Client: The target is taurine dioxygenase: MLFNDSEYVAEFCEAGVTSFNEFIENYCTHLLDRNMADLRKAGHKIKPGAQMMGADEVVDEYERAKILLNDNAGDEELEESVNKMSDICSTIKKELTHLADAQT

The starting nanobody, numbered sequentially along its chain, is: QLQLVESGGGLVQAGGSMRLSCAASGTISDSIMGWHRQAPGKQRELVARIITRFTFYDDSVKGRFTISRDNTKNTVYLQMNSLKVEDTAVYYCAARPLRGGSSNDEYDYWGQGTQVTVSS

The predicted pose of the binder on its target:
Amino acid sequence: MLFNDSEYVAEFCEAGVTSFNEFIENYCTHLLDRNMADLRKAGHKIKPGAQMMGADEVVDEYERAKILLNDNAGDEELEESVNKMSDICSTIKKELTHLADAQT
Amino acid sequence: QLQLVESGGGLVQAGGSMRLSCAASGTISDSIMGWHRQAPGKQRELVARIITRFTFYDDSVKGRFTISRDNTKNTVYLQMNSLKVEDTAVYYCAARPLRGGSSNDEYDYWGQGTQVTVSS
């Protein structure tokens, strides 16, 4: 699908926004549920997209969240990680939306 | 066994507002709470959910609906503003306790539903 590069880039960015929307909801749910297995599934799913975006903060905070669970951190620390990840993902989604808009 | 009872539904004109309540028979502070809706002939769909203080919304209601809860009253609310005819449905409250280590995403407890009808 290369006969319209602008449309291709816009579709790619929209899929990225969808992926990060799904990720943050799963991150919140599984971290607060202390569900390490499903937290790892969510992290493994988002890592390729995060790496392509150069979004090291996503991977760094995800890795820190695993440490929090392993250390049996309190609920307030888990909620702070959710807040931080939400802010990180918000910035990424804004960048993707801006890039998609520039193509139209 | 948690019991959920919805109230606050009724008839409202398009553009209007309505607040639904979901009274729980026990503690909800450690549960994922959600509002779902089912229009005639359609599948039930998630509208909003709240996990501790974090909220998530279906795209069709973002900016118009607000989920909140009062843990001291064991009650969850859905404030619905700028209502549209397509918001007409039976609205259900649901709860899923946080369990740690489980991957079951289904809600364990459901209310009986309350009808919301939006007239043009």
């Amino acid at each position: 699908m290369l006969f319209n590069d602008s449309e291709y880039v816009a579709e790619f960015c929209e899929a990225g926004v969808t992926s990060f929307n799904e990720f943050i909801e799963n991150y919140c749910t599984h971290l607060l549920d202390r569900n390490m297995a499903d937290l790892r599934k969510a992290g493994h799913k988002i890592k390729p997209g995060a790496q392509m975006m150069g979004a090291d903060e996503v991977v760094d905070e995800y890795e820190r969240a695993k440490i929090l669970l392993n250390d049996n951190a309190g609920d307030e620390e888990l909620e702070e990680s959710v807040n931080k990840m939400s802010d990180i993902c918000s910035t990424i989604k804004k960048e993707l939306t801006h890039l998609a808009d520039a193509q139209t | 066994q948690l019991q959920l009872v919805e109230s606050g539904g009724g008839l409202v004109q398009a553009g209007g507002s309505m607040r639904l309540s979901c009274a729980a028979s026990g503690t909800i502070s450690d549960s994922i709470m959600g509002w779902h809706r089912q229009a005639p002939g359609k599948q039930r769909e998630l509208v909003a959910r709240i996990i501790t203080r974090f909220t998530f919304y279906d795209d069709s209601v973002k900016g118009r609906f607000t989920i909140s809860r009062d843990n001291t009253k064991n009650t969850v609310y859905l404030q619905m503003n700028s209502l549209k005819v397509e918001d007409t449905a039976v609205y259900y409250c649901a709860a899923r306790p946080l369990r740690g280590g489980s991957s079951n995403d289904e809600y364990d407890y459901w209310g009986q539903g309350t009808q919301v009808t939006v007239s043009s």

Consultant: All structures and binding effects here are computed predictions that only experiments could confirm.

Client: Explain what Ile32→Lys with Ser103→Thr does to the nanobody's binding.

Consultant: It is predicted to impair binding severely. Originally, Ile32 in CDR1 grazes target Thr29, and Ser103 in CDR3 grazes target Asn35 and Asp38. The variant cannot be placed reliably, and such faint contacts don't explain why. The starting design remains the parent sequence.

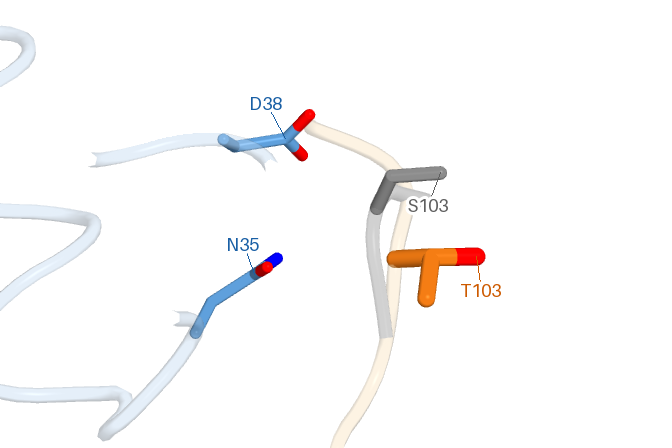
Ser103→Thr overlaid on the earlier pose, with the old side chain gray, the new one orange, and target Asn35 and Asp38 blue. Throughout, dashed lines are the polar contacts of just the one model drawn; the text follows the consensus of the predictions, so the two can differ.

Client: Where does the Thr52→Lys design land relative to the parent sequence?

Consultant: Far above it in predicted binding. In CDR2, Thr52 rests against target Leu32 and hydrogen-bonds to Glu79. Lysine lies against both and adds a salt bridge to target Asp75. Its long, positively charged side chain probably suits this acidic helix, reaching a carboxylate that threonine cannot. Lys52 is carried forward.

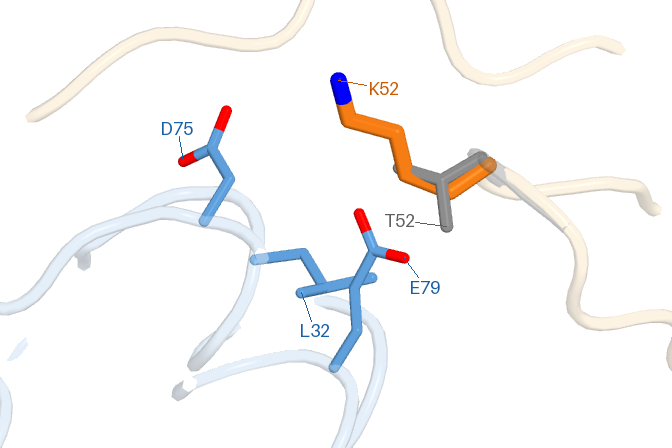
Thr52→Lys with target Leu32, Asp75 and Glu79.

Client: Does Arg49→Lys with Asn104→Thr strengthen the binder's hold?

Consultant: Yes, predicted binding strengthens. Lys49 in CDR2 keeps arginine's salt bridge to target Glu25 and hydrogen bond to Thr29, and also packs against Glu25. In CDR3, Asn104 has no lasting contact, while threonine brushes target Asp38. Either swap could be responsible, and both join the parent sequence.

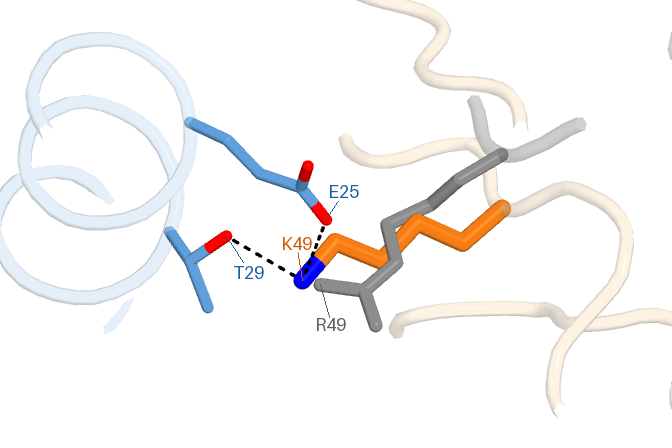
Arg49→Lys with target Glu25 and Thr29.

Client: Predict the effect of Gly101→Gln on complex formation.

Consultant: It is predicted to leave complex formation about the same. Gly101 in CDR3 makes a backbone hydrogen bond with the backbone of target Arg34, whereas glutamine makes no persistent contact. That bond seems dispensable here. The parent sequence keeps glycine.

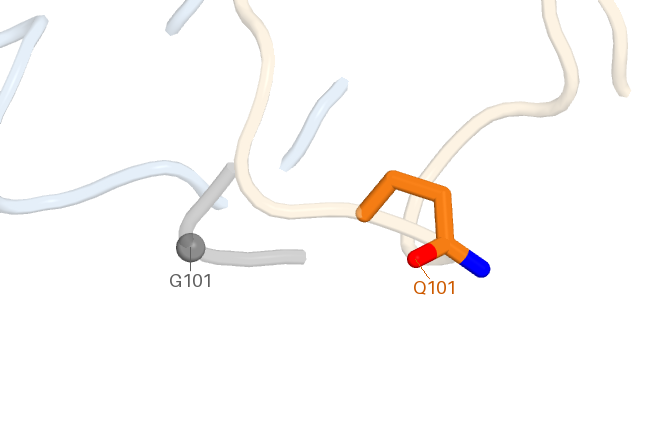
Gly101→Gln, with the old binder laid onto the new pose.

Client: Does the Lys49→Ala design bind the target more tightly than the parent sequence?

Consultant: No; modelled binding is much weaker. Alanine gives up the salt bridge and packing with target Glu25, plus the hydrogen bond to Thr29. A methyl group presumably lacks both the reach and the charge to engage these residues on successive helical turns. Lys49 stays.

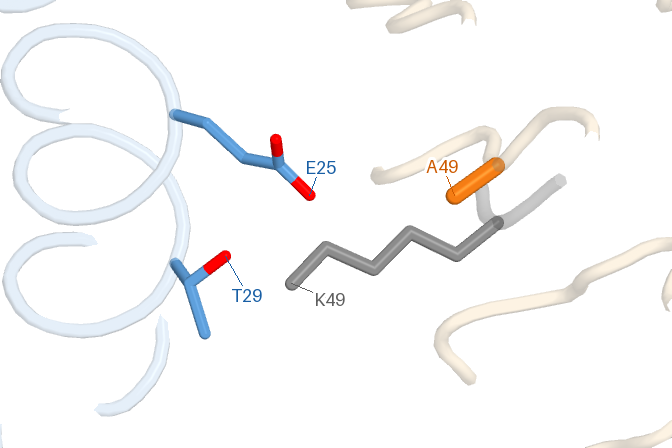
Lys49→Ala with target Glu25 and Thr29.

Client: Tell me whether Arg53→Phe with Phe56→Tyr affects binding.

Consultant: It seems to: predicted binding weakens sharply. In the parent's CDR2, Arg53 lies against target Glu79 and forms a salt bridge with it, while Phe56 rests on target Glu25 and Cys28. The variant has no dependable bound arrangement. Losing the charge or adding a hydroxyl to the ring could each hurt, and neither swap is kept.

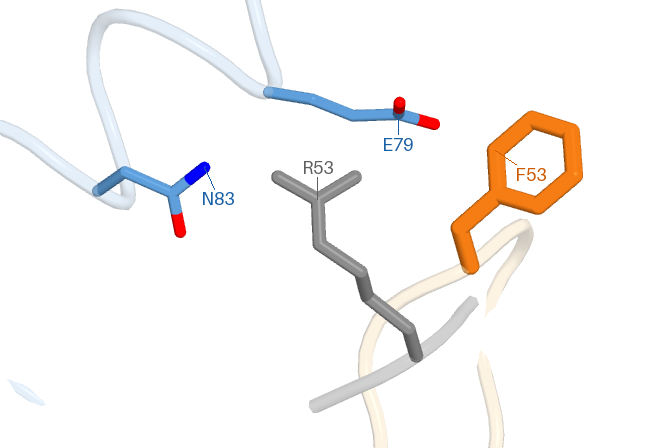
Arg53→Phe with target Glu79 and Asn83.

Client: Explain what Phe56→Tyr does to binding when paired with Leu98→Gln.

Consultant: The pair is expected to impair binding greatly. The parent sets Phe56 against target Glu25 and Cys28, and CDR3's Leu98 against target Asp33; the variant's placement is uncertain. Both swaps add polarity at packing positions. Tyr56 now appears in two poor designs, which raises suspicion without isolating it. The parent sequence stands.

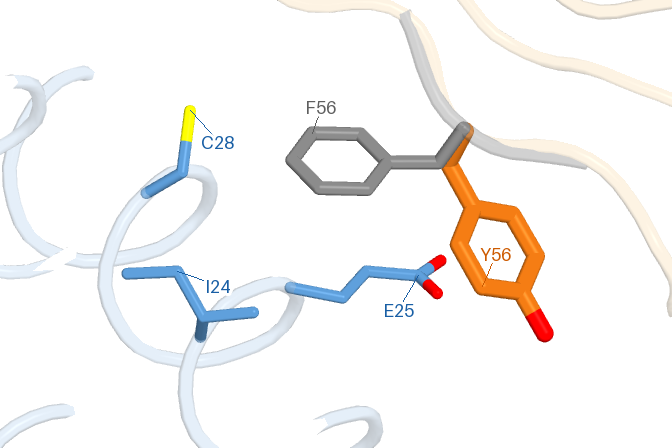
Phe56→Tyr overlaid on the earlier pose, with target Ile24, Glu25 and Cys28.

Client: Where does Ser102→Arg land relative to the parent sequence?

Consultant: Roughly on par, by prediction. Serine and arginine both hydrogen-bond to target Asn35 through their backbone, which may explain why a much larger, charged side chain matters so little at this CDR3 position. The swap is not adopted.

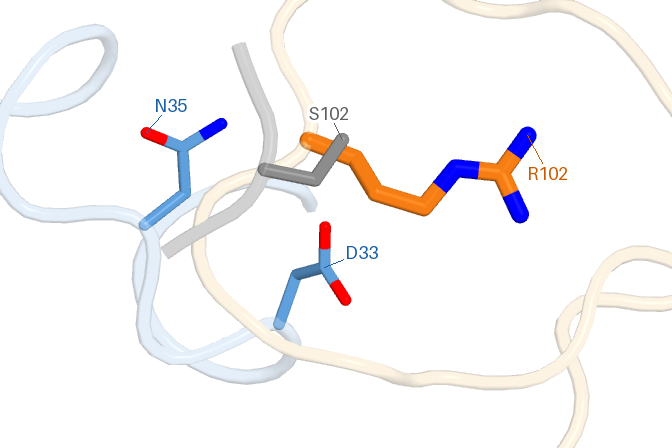
Ser102→Arg with target Asp33 and Asn35.

Client: Does Asp30→Lys with Ser102→Gly strengthen the hold on the target?

Consultant: Yes, it strengthens computed binding. Neither residue at CDR1 position 30 keeps contact with the target, and Gly102 retains the backbone bond to target Asn35. The gains appear nearby: binder Gly100 and Gly101 add backbone hydrogen bonds to target Asp33, and binder Thr104 settles against target Thr29. Glycine may let CDR3 fit more closely, or lysine may complement the acidic surface from a distance. Their contributions can't be separated, and both are carried forward.

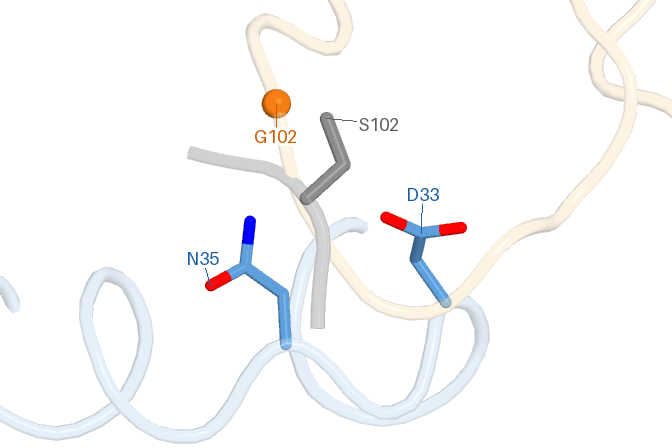
Ser102→Gly with target Asp33 and Asn35.

Client: Predict how Ile51→Pro with Phe56→Ile affects complex formation.

Consultant: Complex formation is predicted to be strongly disfavored. The parent's Ile51 sits against target Thr29 and Leu32, and its Phe56 against target Glu25 and Cys28. No trustworthy complex emerges for the variant. Proline could distort the CDR2 backbone, while branched isoleucine may replace a flat ring poorly. Both swaps are dropped.

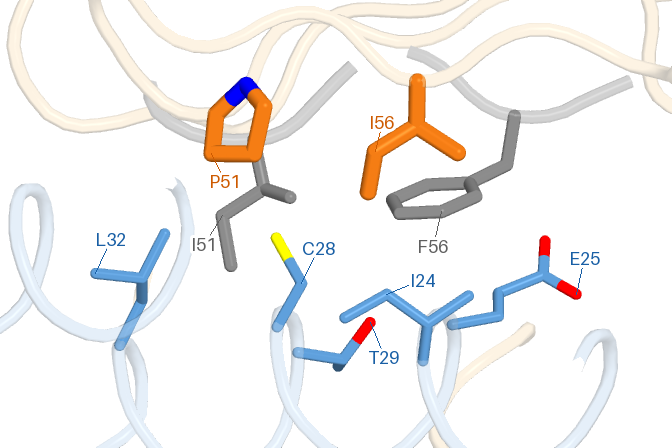
Ile51→Pro and Phe56→Ile with target Ile24, Glu25, Cys28, Thr29 and Leu32.

Client: Does the design with Ile32→Tyr and Gly100→Trp bind more tightly than the parent sequence?

Consultant: No; binding is expected to be far weaker. Binder Ile32 only skims target Thr29, but Gly100 hydrogen-bonds through its backbone to target Asp33. Bulky tryptophan might prevent that close approach, though the variant has no reliable pose and tyrosine could also be responsible. Neither is retained.

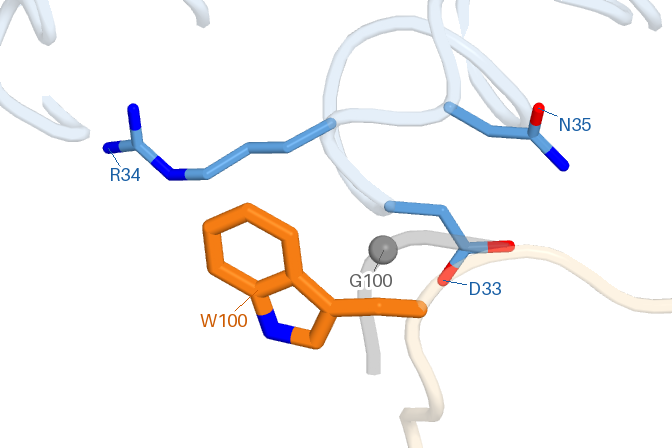
Gly100→Trp with target Asp33, Arg34 and Asn35.

Client: Tell me whether Phe56→Asn alone affects binding.

Consultant: It seems to: modelled binding weakens dramatically. Without the ring that covers target Glu25 and Cys28, the binder can't be positioned with confidence. This swap isolates position 56 and suggests that a small polar amide cannot replace its broad nonpolar surface. Phe56 stays.

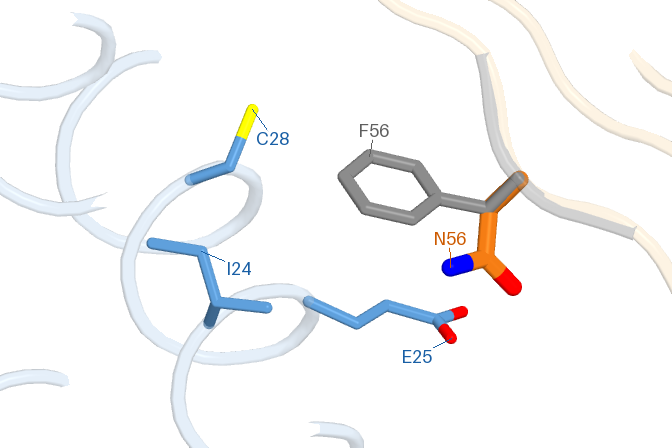
Phe56→Asn overlaid on the earlier pose, with target Ile24, Glu25 and Cys28.

Client: Explain what Ser31→Tyr with Gly101→Lys does to binding.

Consultant: It impairs predicted binding severely. CDR1 position 31 makes no stable contact either way. Lys101 loses glycine's backbone bond to target Asp33, and its neighbors Gly100 and Gly102 lose theirs to target Asp33 and Asn35. Binder Arg99 also presses against target Arg34, bringing like charges together. Lysine may rearrange CDR3, but glutamine is tolerated there in an earlier parent, and Tyr31 can't be excluded. The parent sequence is unchanged.

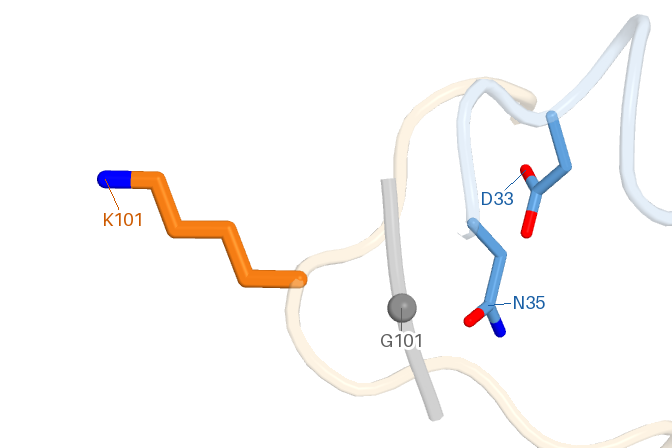
Gly101→Lys with target Asp33 and Asn35.

Client: Where does Lys49→Arg with Arg96→Val land relative to the parent sequence?

Consultant: Far below it in the predictions. Arg49 keeps the salt bridge to target Glu25 but not lysine's packing or bond to Thr29. In CDR3, Val96 forfeits arginine's salt bridge to target Asp33. Binder Gly101 also loses its bond to that aspartate, although binder Ile51 gains contact with target Cys28. The missing charge is a plausible cause, but Arg49 may contribute. Neither swap is kept.

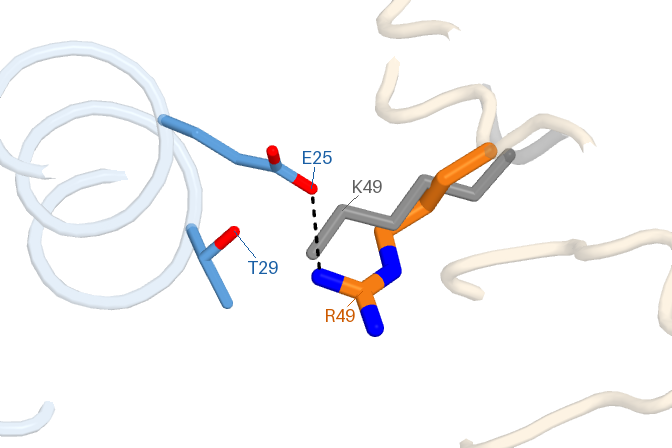
Lys49→Arg with target Glu25 and Thr29.

Client: Does Lys52→Arg with Thr104→Ser strengthen the binder's hold?

Consultant: No, predicted binding gets weaker. Arg52 preserves lysine's contacts, adding packing against target Asp75 and a salt bridge to Glu79. However, Thr104 now nestles against target Thr29, His30 and Asp33, whereas serine merely brushes His30. Binder Gly101 also loses its bond to target Asp33. Losing threonine's methyl group may cost more than arginine adds, though neither swap is isolated. The parent sequence stands.

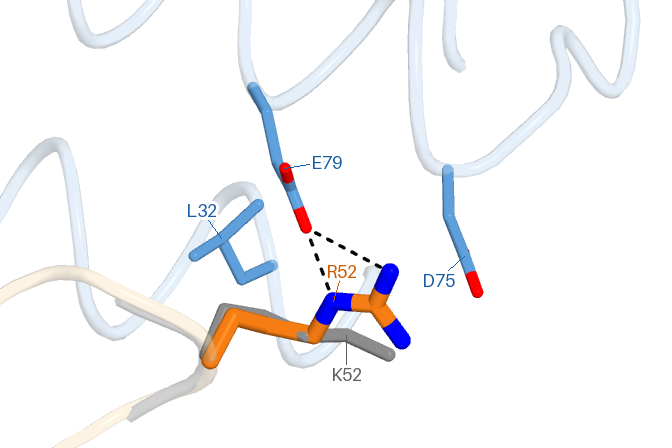
Lys52→Arg with target Leu32, Asp75 and Glu79.

Client: Predict the effect of Leu98→Gly with Thr104→Asn on complex formation.

Consultant: It is predicted to be heavily disfavored. Leucine's packing against target Asp33 dwindles to a graze with glycine, and Asn104 holds none of threonine's contacts with target Thr29, His30 and Asp33. Binder Gly100, Gly101 and Gly102 each lose a backbone hydrogen bond too, suggesting that one or both original side chains brace the loop. Both swaps are dropped.

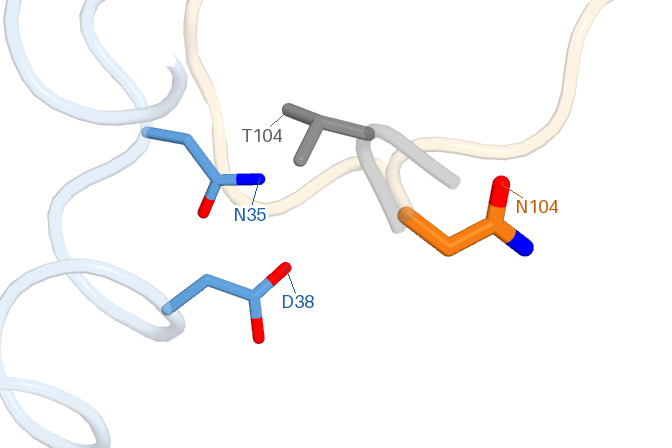
Thr104→Asn with target Asn35 and Asp38, the old binder laid onto the new pose.

Client: Does Lys49→Gln give tighter binding than the parent sequence?

Consultant: No; computed binding is much weaker. Glutamine loses lysine's hold on target Glu25 and only skims Thr29. Binder Gly101 also loses its bond to target Asp33, and binder Thr104 its packing against target Thr29 and Asp33. Together with alanine's result, this suggests that position 49 needs positive charge as well as length. Lys49 stays.

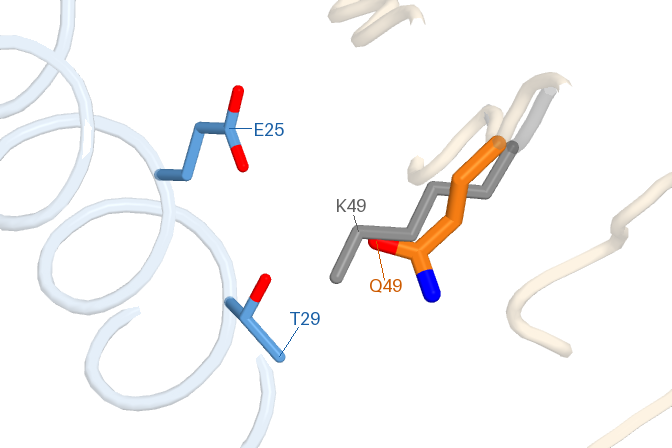
Lys49→Gln with target Glu25 and Thr29.

Client: Which design ranks best overall?

Consultant: The one carrying Asp30→Lys, Arg49→Lys, Thr52→Lys, Ser102→Gly and Asn104→Thr. It has a confidently modelled interface and far better predicted binding than the start: QLQLVESGGGLVQAGGSMRLSCAASGTISKSIMGWHRQAPGKQRELVAKIIKRFTFYDDSVKGRFTISRDNTKNTVYLQMNSLKVEDTAVYYCAARPLRGGGSTDEYDYWGQGTQVTVSS

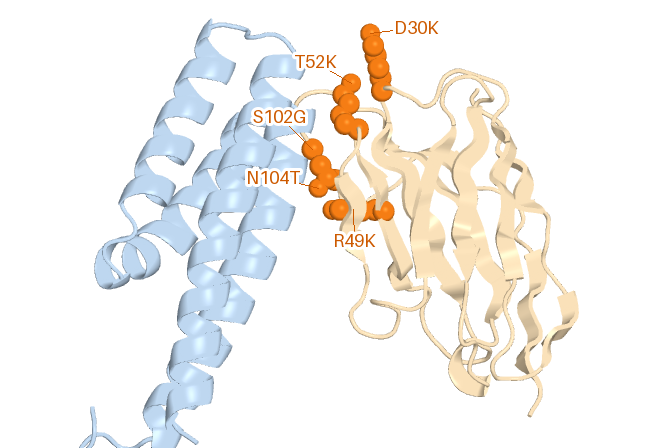
The final complex, with the target pale blue, the binder pale orange, and side chains that differ from the start as orange spheres.

Client: What does this target want from a binder?

Consultant: The predictions favor positive side chains facing its acidic helices: binder Lys49 at target Glu25, Lys52 at Asp75, Arg53 at Glu79, and Arg96 at Asp33. Single swaps support the two lysines; the arginines rest on contacts and paired swaps.

They also favor nonpolar packing from binder Ile51, Phe54 and Phe56 around target Cys28 and Leu32. Phe56 has the clearest support. Phe54, which also reaches target Glu79, Val82 and Asn83, is never varied.

In CDR3, the favored arrangement has Leu98 and Thr104 packing against the target while the backbone from Arg99 through Gly102 hydrogen-bonds to target Asp33 and Asn35. Glycines at 100 to 102 suit this, although 101 and 102 each tolerate a larger residue in an earlier parent.

The predictions argue against neutralizing binder position 49 or replacing Phe56 with a small polar residue. Less directly, they discourage Tyr56, proline at 51, replacing Ile32, bulk at 100, and trimming the side chains at 98 and 104.